The target is 2,4-dihydroxyhept-2-ene-1,7-dioic acid aldolase from Pseudomonadota.

Target sequence: MIASNTTIQTARARLYMRLLYKHFGHLVGVERNGESACLIKFGFGTGDMTTVDDELTLTARADDEMSLARVETVLESHLERFAFREGLIVNWSRAYRKSSTQRVD

Starting minibinder: MSLEEKLEKYEKLAKKVKGDEKIARKAAKLYYQILDKAVGELDEEEVEEVLDKLLELIKPNTELFARVFIEEEEEEEKEKKKKK

The two are predicted to dock like this:
């Protein structure tokens, strides 16, 4: 399983997480982990969302790079549409195991 | 176009979907435009109320909208294979 994440600074971090949670919750399976975290189950992969203060972190996970890119695209495109007026910049940082030393080769 | 006018247009489109993917895509485009405008103009509680309205109208076509919002990439890939 491979993963990537992005961290976005916005005063509306919690709002965007709630909007994404509601949006995807009518479309696919979602799980809530308290008030500041949720999991979205796309079938081809999963997306985690967490907030701390003004920081929204999205984490994409999948079994291969094609599926990982699909999760990234879905999360990014929906966030950008909800936050269009802010013009948020999303930069994904690949991580092949969340507890291991990161390798980028 | 005002937020209220966009909501009215969305409501009419959403009621016409009835399994028609083309109409659902038009409604989805408005869906995003309405949310963007609401985020810019309303407080957080009001934005969530707008989203609840938008989602209520999706309910009769939930599977179609899941495809429109999430799975459309798979259909495009299949079409490319058929075309070539």
């Amino acid at each position: 399983m491979i993963a990537s994440n992005t961290t976005i600074q916005t005063a509306r971090a919690r709002l965007y997480m709630r909007l994404l949670y509601k949006h995807f919750g009518h479309l696919v399976g979602v799980e809530r982990n308290g008030e500041s975290a949720c999991l979205i189950k796309f079938g081809f992969g999963t997306g985690d969302m967490t907030t701390v203060d003004d920081e929204l972190t999205l984490t994409a996970r999948a079994d291969d790079e094609m599926s990982l890119a699909r999760v990234e695209t879905v999360l990014e495109s929906h966030l950008e549409r909800f936050a269009f007026r802010e013009g948020l910049i999303v930069n994904w940082s690949r991580a092949y195991r969340k507890s291991s030393t990161q390798r980028v080769d | 176009m005002s937020l209220e006018e966009k909501l009215e247009k969305y409501e009419k489109l959403a009621k016409k979907v009835k399994g028609d993917e083309k109409i659902a895509r038009k409604a989805a485009k408005l869906y995003y435009q309405i949310l963007d405008k609401a985020v810019g103009e309303l407080d957080e509680e009001e934005v969530e109320e707008v989203l609840d309205k938008l989602l209520e109208l999706i309910k009769p076509n939930t599977e179609l909208f899941a495809r429109v919002f999430i799975e459309e990439e798979e259909e495009e890939e299949k079409e490319k294979k058929k075309k070539k």

All structures and outcomes here are computed predictions, and no binding was measured.

## Candidate 1

With V39I in binder helix 2 and L55Y in helix 3, how would affinity compare with the start? It is predicted to be lower, so the starting design stays. Ile39 reaches target Phe82 and Phe84 but loses valine's backbone hydrogen bond to target Arg12. Leu55 lay against target Lys22, His23 and His26, whereas tyrosine keeps only His26. Either loss could be responsible.

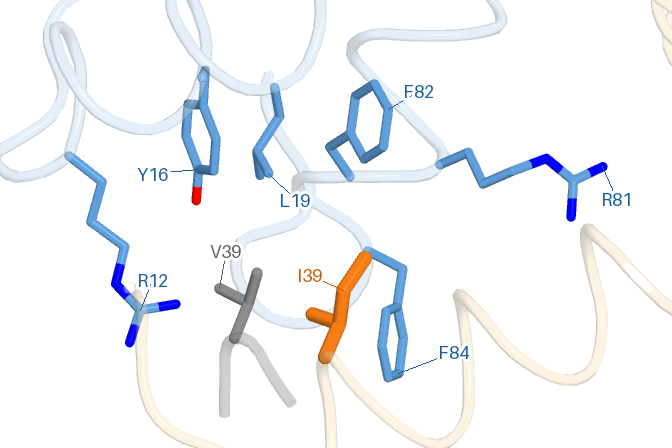
V39I near target Arg12, Phe82 and Phe84, with the old side chain gray, the new one orange and target residues blue. Only one of the repeated predictions is pictured each time, with dashes for its possible hydrogen bonds; a bond that most other predictions lack is treated as absent in the text.

## Candidate 2

Do E73A and E76Y, both in helix 4, improve binding? Yes, the predicted gain is large, and both are carried forward. Neither glutamate had a steady partner. Now Ala73 sits against target Val74, and Tyr76 against target Ser77 and Arg81. Less polar side chains probably settle more easily on this target helix, which has glutamates of its own.

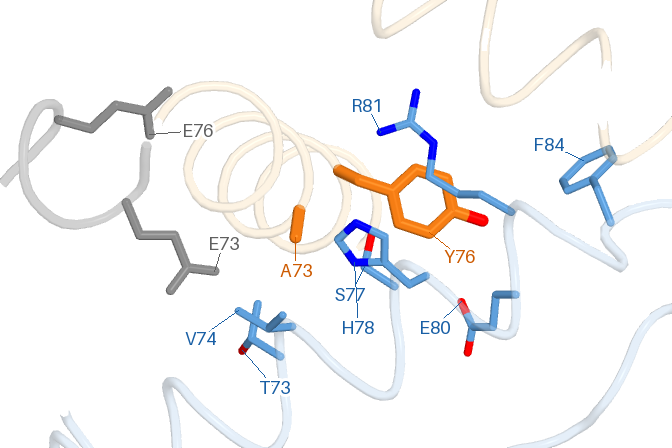
E73A and E76Y near target Val74, Ser77 and Arg81, with the old binder laid onto the new pose.

## Candidate 3

Is the D36N and V47K variant better, worse or tied? Far worse in the prediction, so both are dropped. Asn36 loses aspartate's hydrogen bonds to the backbone of target Phe84 and Arg85. In helix 3, Lys47 gives up valine's contact with target Leu19 and only grazes Leu15. A charge may be unwelcome among these leucines.

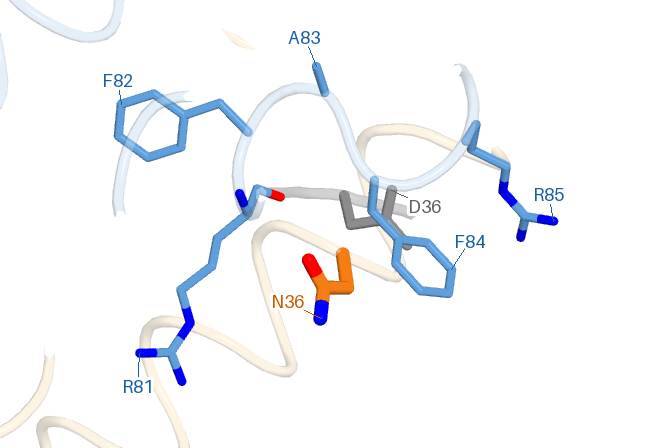
D36N beside target Phe84 and Arg85.

## Candidate 4

Imagine the best design so far with L35I and E77D: how would affinity compare? It is predicted to be higher, and both are kept. Ile35, like leucine, rests on target Phe82. In helix 4, the shorter Asp77 still meets target Thr73 and stays near Glu76, but is no longer close to target Glu80. Reduced repulsion may help, though neither mutation is tested alone.

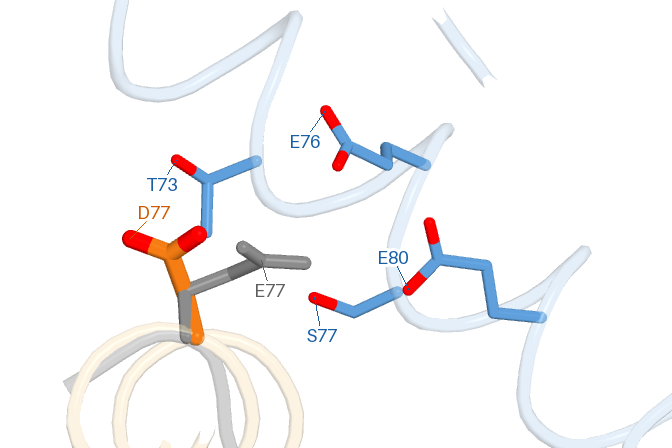
E77D near target Thr73, Glu76 and Glu80.

## Candidate 5

Does D36G in helix 2 improve binding? Yes, according to the prediction, and it joins the best design so far. Asp36 formed hydrogen bonds to the backbone of target Phe84 and Arg85 and a salt bridge with Arg85. Glycine hardly reaches either, so the contacts do not explain the gain.

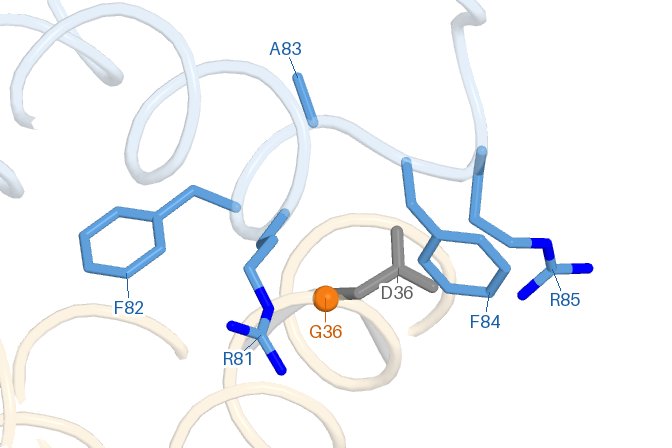
D36G beside target residues Arg81 through Arg85.

## Candidate 6

Where does I58Q fall: better, worse or tied? It is a predicted tie and is not kept. In helix 3, Ile58 only brushed target Leu27, while glutamine lies against target His26 and hydrogen bonds to it. That bond may merely replace one with water.

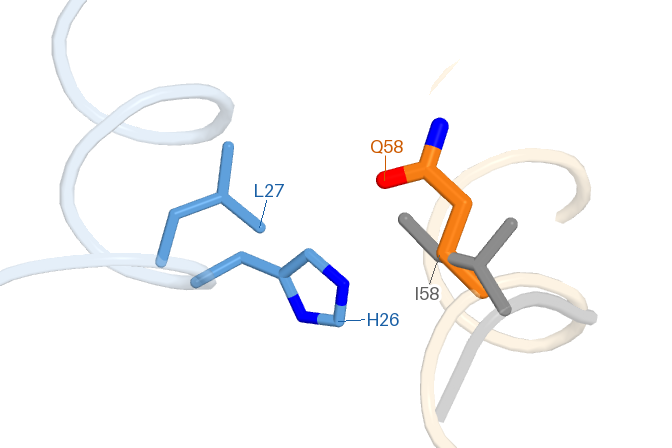
I58Q near target His26 and Leu27.

## Candidate 7

How would affinity change if I58Q came with V39A? Very little is expected to change, and neither is adopted. Ala39 keeps the backbone hydrogen bond to target Arg12 but loses valine's contact with Tyr16. This time Gln58 only skims target His26 and Leu27, suggesting that its hydrogen bond is unreliable.

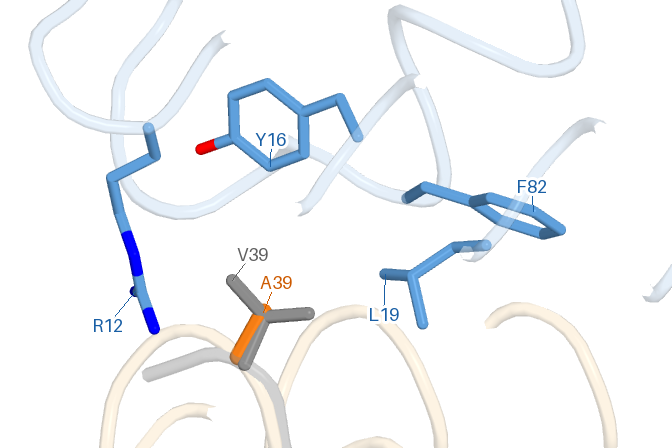
V39A near target Arg12 and Tyr16.

## Candidate 8

Do Y31F and E41A in helix 2 improve binding? No, they are modelled as roughly neutral and set aside. Phe31 loses tyrosine's hydrogen bond to target His23 but still presses against His23 and Phe82, so the hydroxyl seems dispensable. Glu41 scarcely reached target Arg85, leaving alanine little to lose.

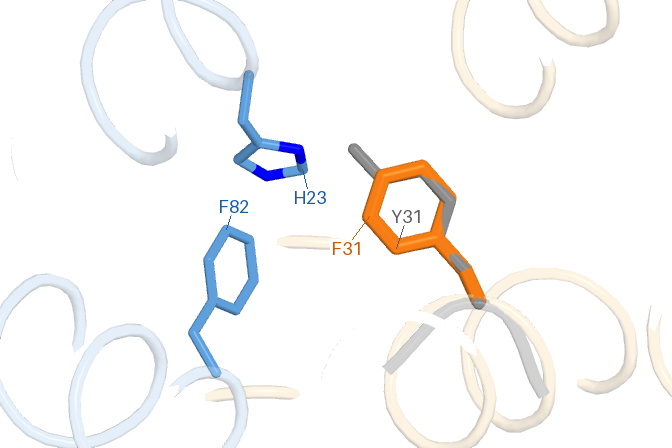
Y31F beside target His23 and Phe82.

## Candidate 9

Better, worse or tied: which describes Y32V with E48Y? The prediction is a tie, so neither stays. In helix 2, Val32 keeps target Arg81 and Phe82 but loses tyrosine's hydrogen bond and contact with His78. In helix 3, Tyr48 trades salt bridges with target Arg18 and Lys22 for packing along Leu15, Arg18 and Leu19, which may offset the losses.

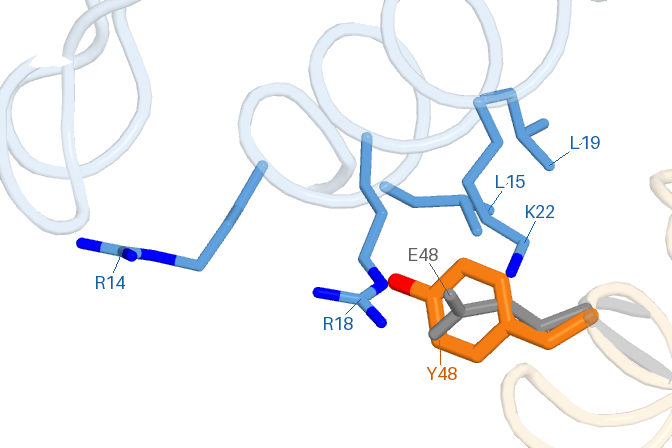
E48Y among target Leu15, Arg18, Leu19 and Lys22.

## Candidate 10

Suppose the only mutation is E74I in helix 4: how would affinity compare? It is computed to be comparable, and binder Glu74 stays. Isoleucine replaces a salt bridge to target Arg70 with nonpolar contact to the same residue, apparently an even exchange.

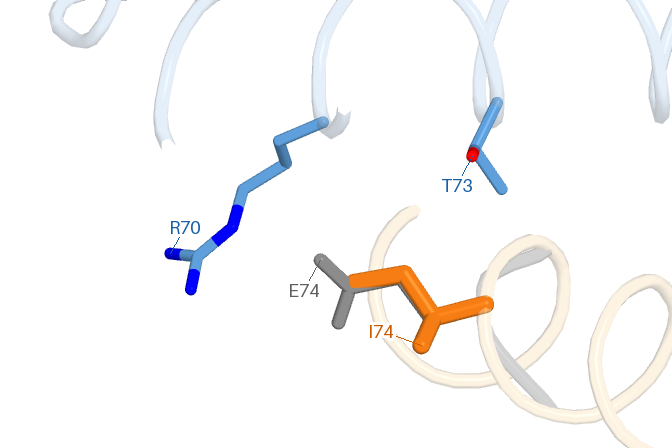
E74I near target Arg70 and Thr73.

## Candidate 11

Does T62R in helix 4 improve binding? No, its predicted effect is about neutral, and it is left out. Thr62 lightly touched target His26 and Leu27. The longer arginine lies against His26, but ordering such a flexible side chain may cancel the benefit.

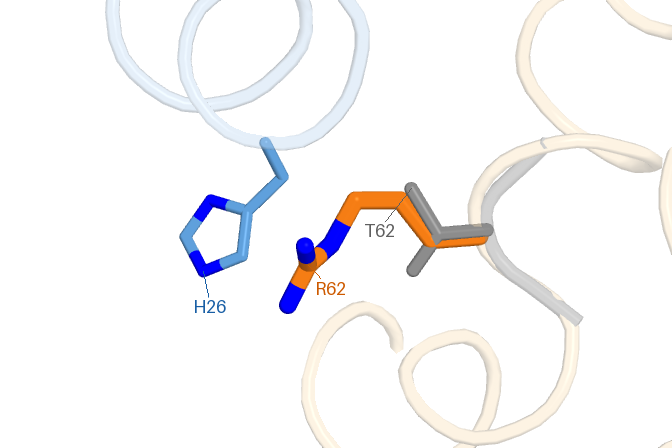
T62R beside target His26.

## Candidate 12

Does E72S in helix 4 win, lose or tie? It ties in the prediction and is not kept. Glu72 hardly met target Arg81, while serine hydrogen bonds to it through both backbone and side chain. Binder Tyr76 gains a hydrogen bond to target Glu80, but binder Ala73 loses its own to target Ser77. The rearrangement brings no evident net benefit.

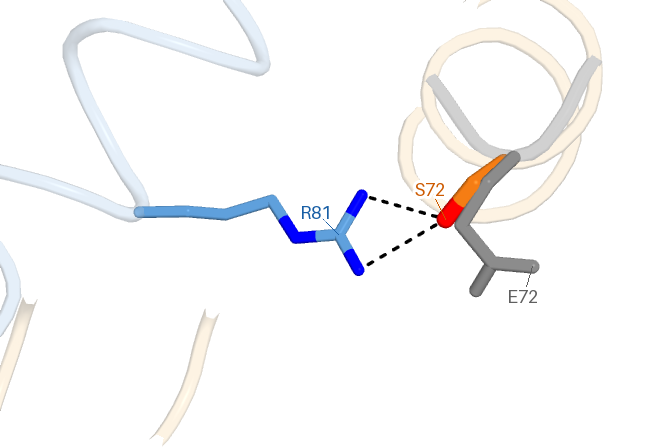
E72S beside target Arg81.

## Candidate 13

Picture the best design so far with only Y76E: what happens to affinity? It is predicted to fall, so binder Tyr76 stays. The ring lay across target Ser77 and Arg81. Glutamate forms a hydrogen bond and a salt bridge with them, but sits close to target Glu80. Lost packing and charge repulsion probably outweigh the new bonds.

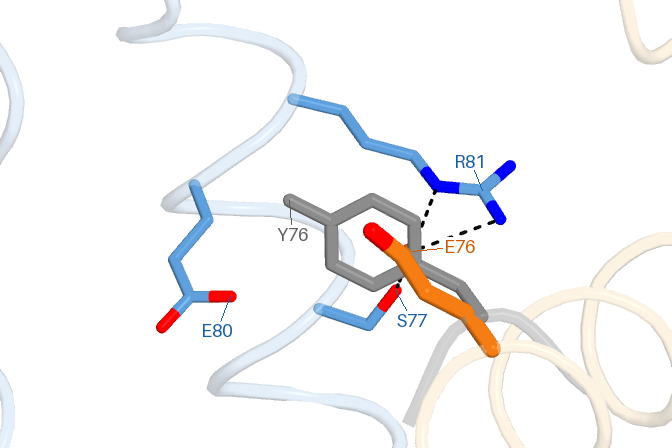
Y76E near target Ser77, Glu80 and Arg81.

## Candidate 14

Do Y32F and A73Q improve binding? No, predicted binding is far worse, and both are discarded. Phe32 keeps the ring's contacts but loses the hydrogen bond to target His78. Gln73 leaves target Val74 for Ser77, His78 and Arg81, and binder Ile70 loses target Phe44. Since candidate 9 tolerates losing the His78 bond, crowding by Gln73 is the likelier cause, though it is not isolated.

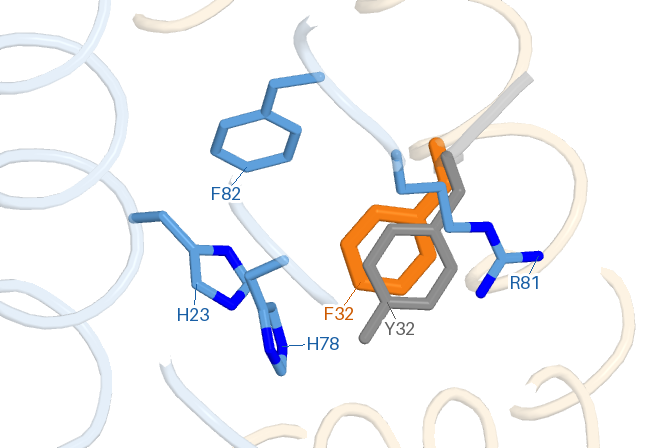
Y32F among target His23, His78, Arg81 and Phe82.

## Candidate 15

Is Y32A with V39Q better, worse or tied? It is modelled as much worse and is dropped. Ala32 retains target Arg81 but loses His78 and Phe82. Gln39 hydrogen bonds to target Arg12 and the Phe82 backbone but gives up Tyr16. Helix 2 may now offer too little nonpolar surface to these rings.

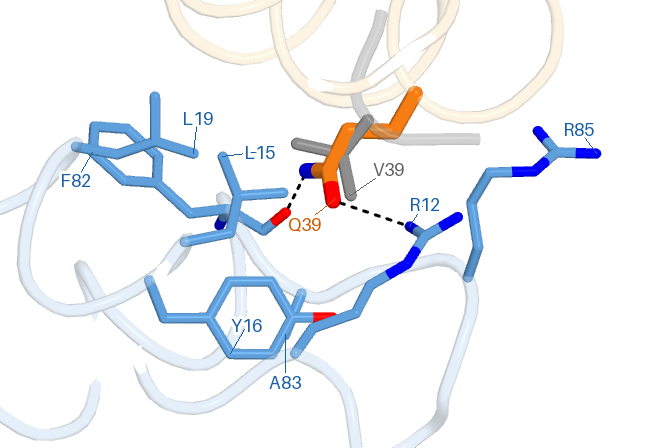
V39Q near target Arg12, Tyr16 and Phe82.

## Candidate 16

How would affinity compare with V39A alone? It is expected to be roughly unchanged, and binder Val39 stays. Alanine again loses target Tyr16 while preserving the backbone hydrogen bond to Arg12, suggesting that valine's extra packing adds little.

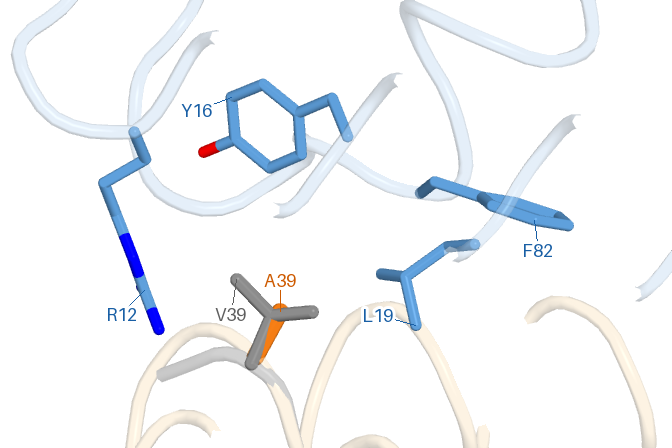
V39A among target Arg12, Tyr16, Leu19 and Phe82.

## Candidate 17

Do Y32L and E44D improve binding? No, the computed effect is about neutral, and neither is kept. Leu32 loses target His78 but, like valine, holds Arg81 and Phe82. In helix 3, Asp44 stays against target Leu15 and shifts its salt bridge from Arg18 to Arg12, which may serve equally well.

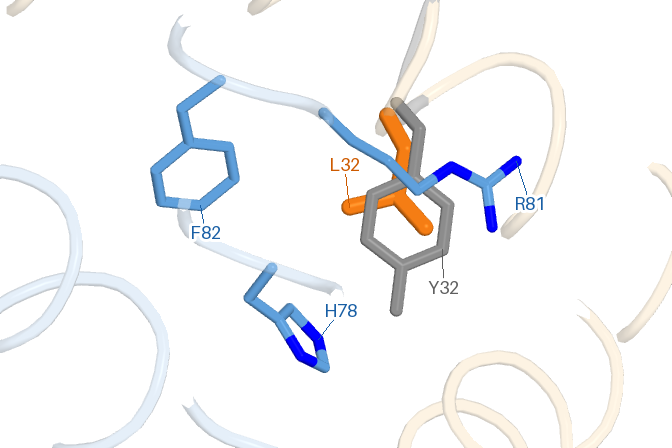
Y32L near target His78, Arg81 and Phe82.

## Candidate 18

Does F65I in helix 4 come out better, worse or tied? It is predicted to be far worse, so binder Phe65 stays. Both side chains only graze target Leu27, so the contacts do not explain the drop. The ring may instead support the binder's own fold.

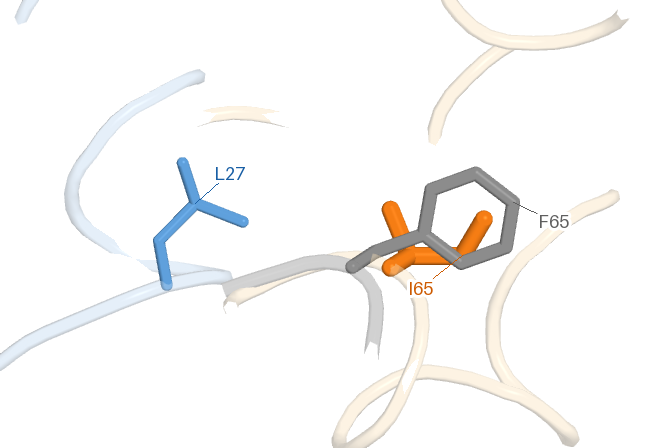
F65I beside target Leu27.

## The best design and its interface

The best design overall carries L35I, D36G, E73A, E76Y and E77D. It is predicted to bind far better than the start, with a confidently modelled interface.

Final sequence: MSLEEKLEKYEKLAKKVKGDEKIARKAAKLYYQIIGKAVGELDEEEVEEVLDKLLELIKPNTELFARVFIEEAEEYDKEKKKKK

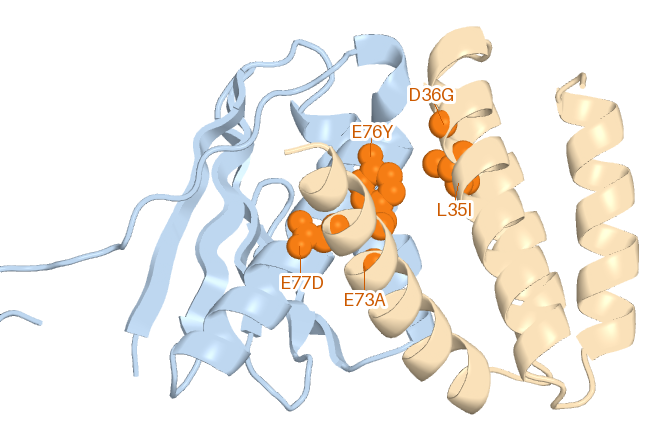
The final complex, with the target pale blue, the binder pale orange and side chains that differ from the start as orange spheres.

In binder helix 4, the predictions favor a small Ala73 against target Val74 and an aromatic Tyr76 across target Ser77 and Arg81. They also favor keeping binder Phe65, and the shorter Asp77 together with Ile35.

In helix 2, they favor Gly36 and nonpolar side chains at positions 31, 32 and 35 around target Phe82, with the ring at 31 also meeting target His23. Valine or alanine suits binder position 39, whose backbone bonds to target Arg12. Helix 3 sets Val47, Leu51 and Leu55 along target Leu19, Lys22 and His23, flanked by acidic residues at 44, 48 and 52 that pair with target Arg18 and Lys22.

The predictions argue against Y76E and F65I and, less certainly because they come in pairs, against A73Q, V47K, Y32A with V39Q, and V39I with L55Y. Extra polar bonds alone bring little: the modelled target prefers close nonpolar packing, with few acidic side chains near its Glu80.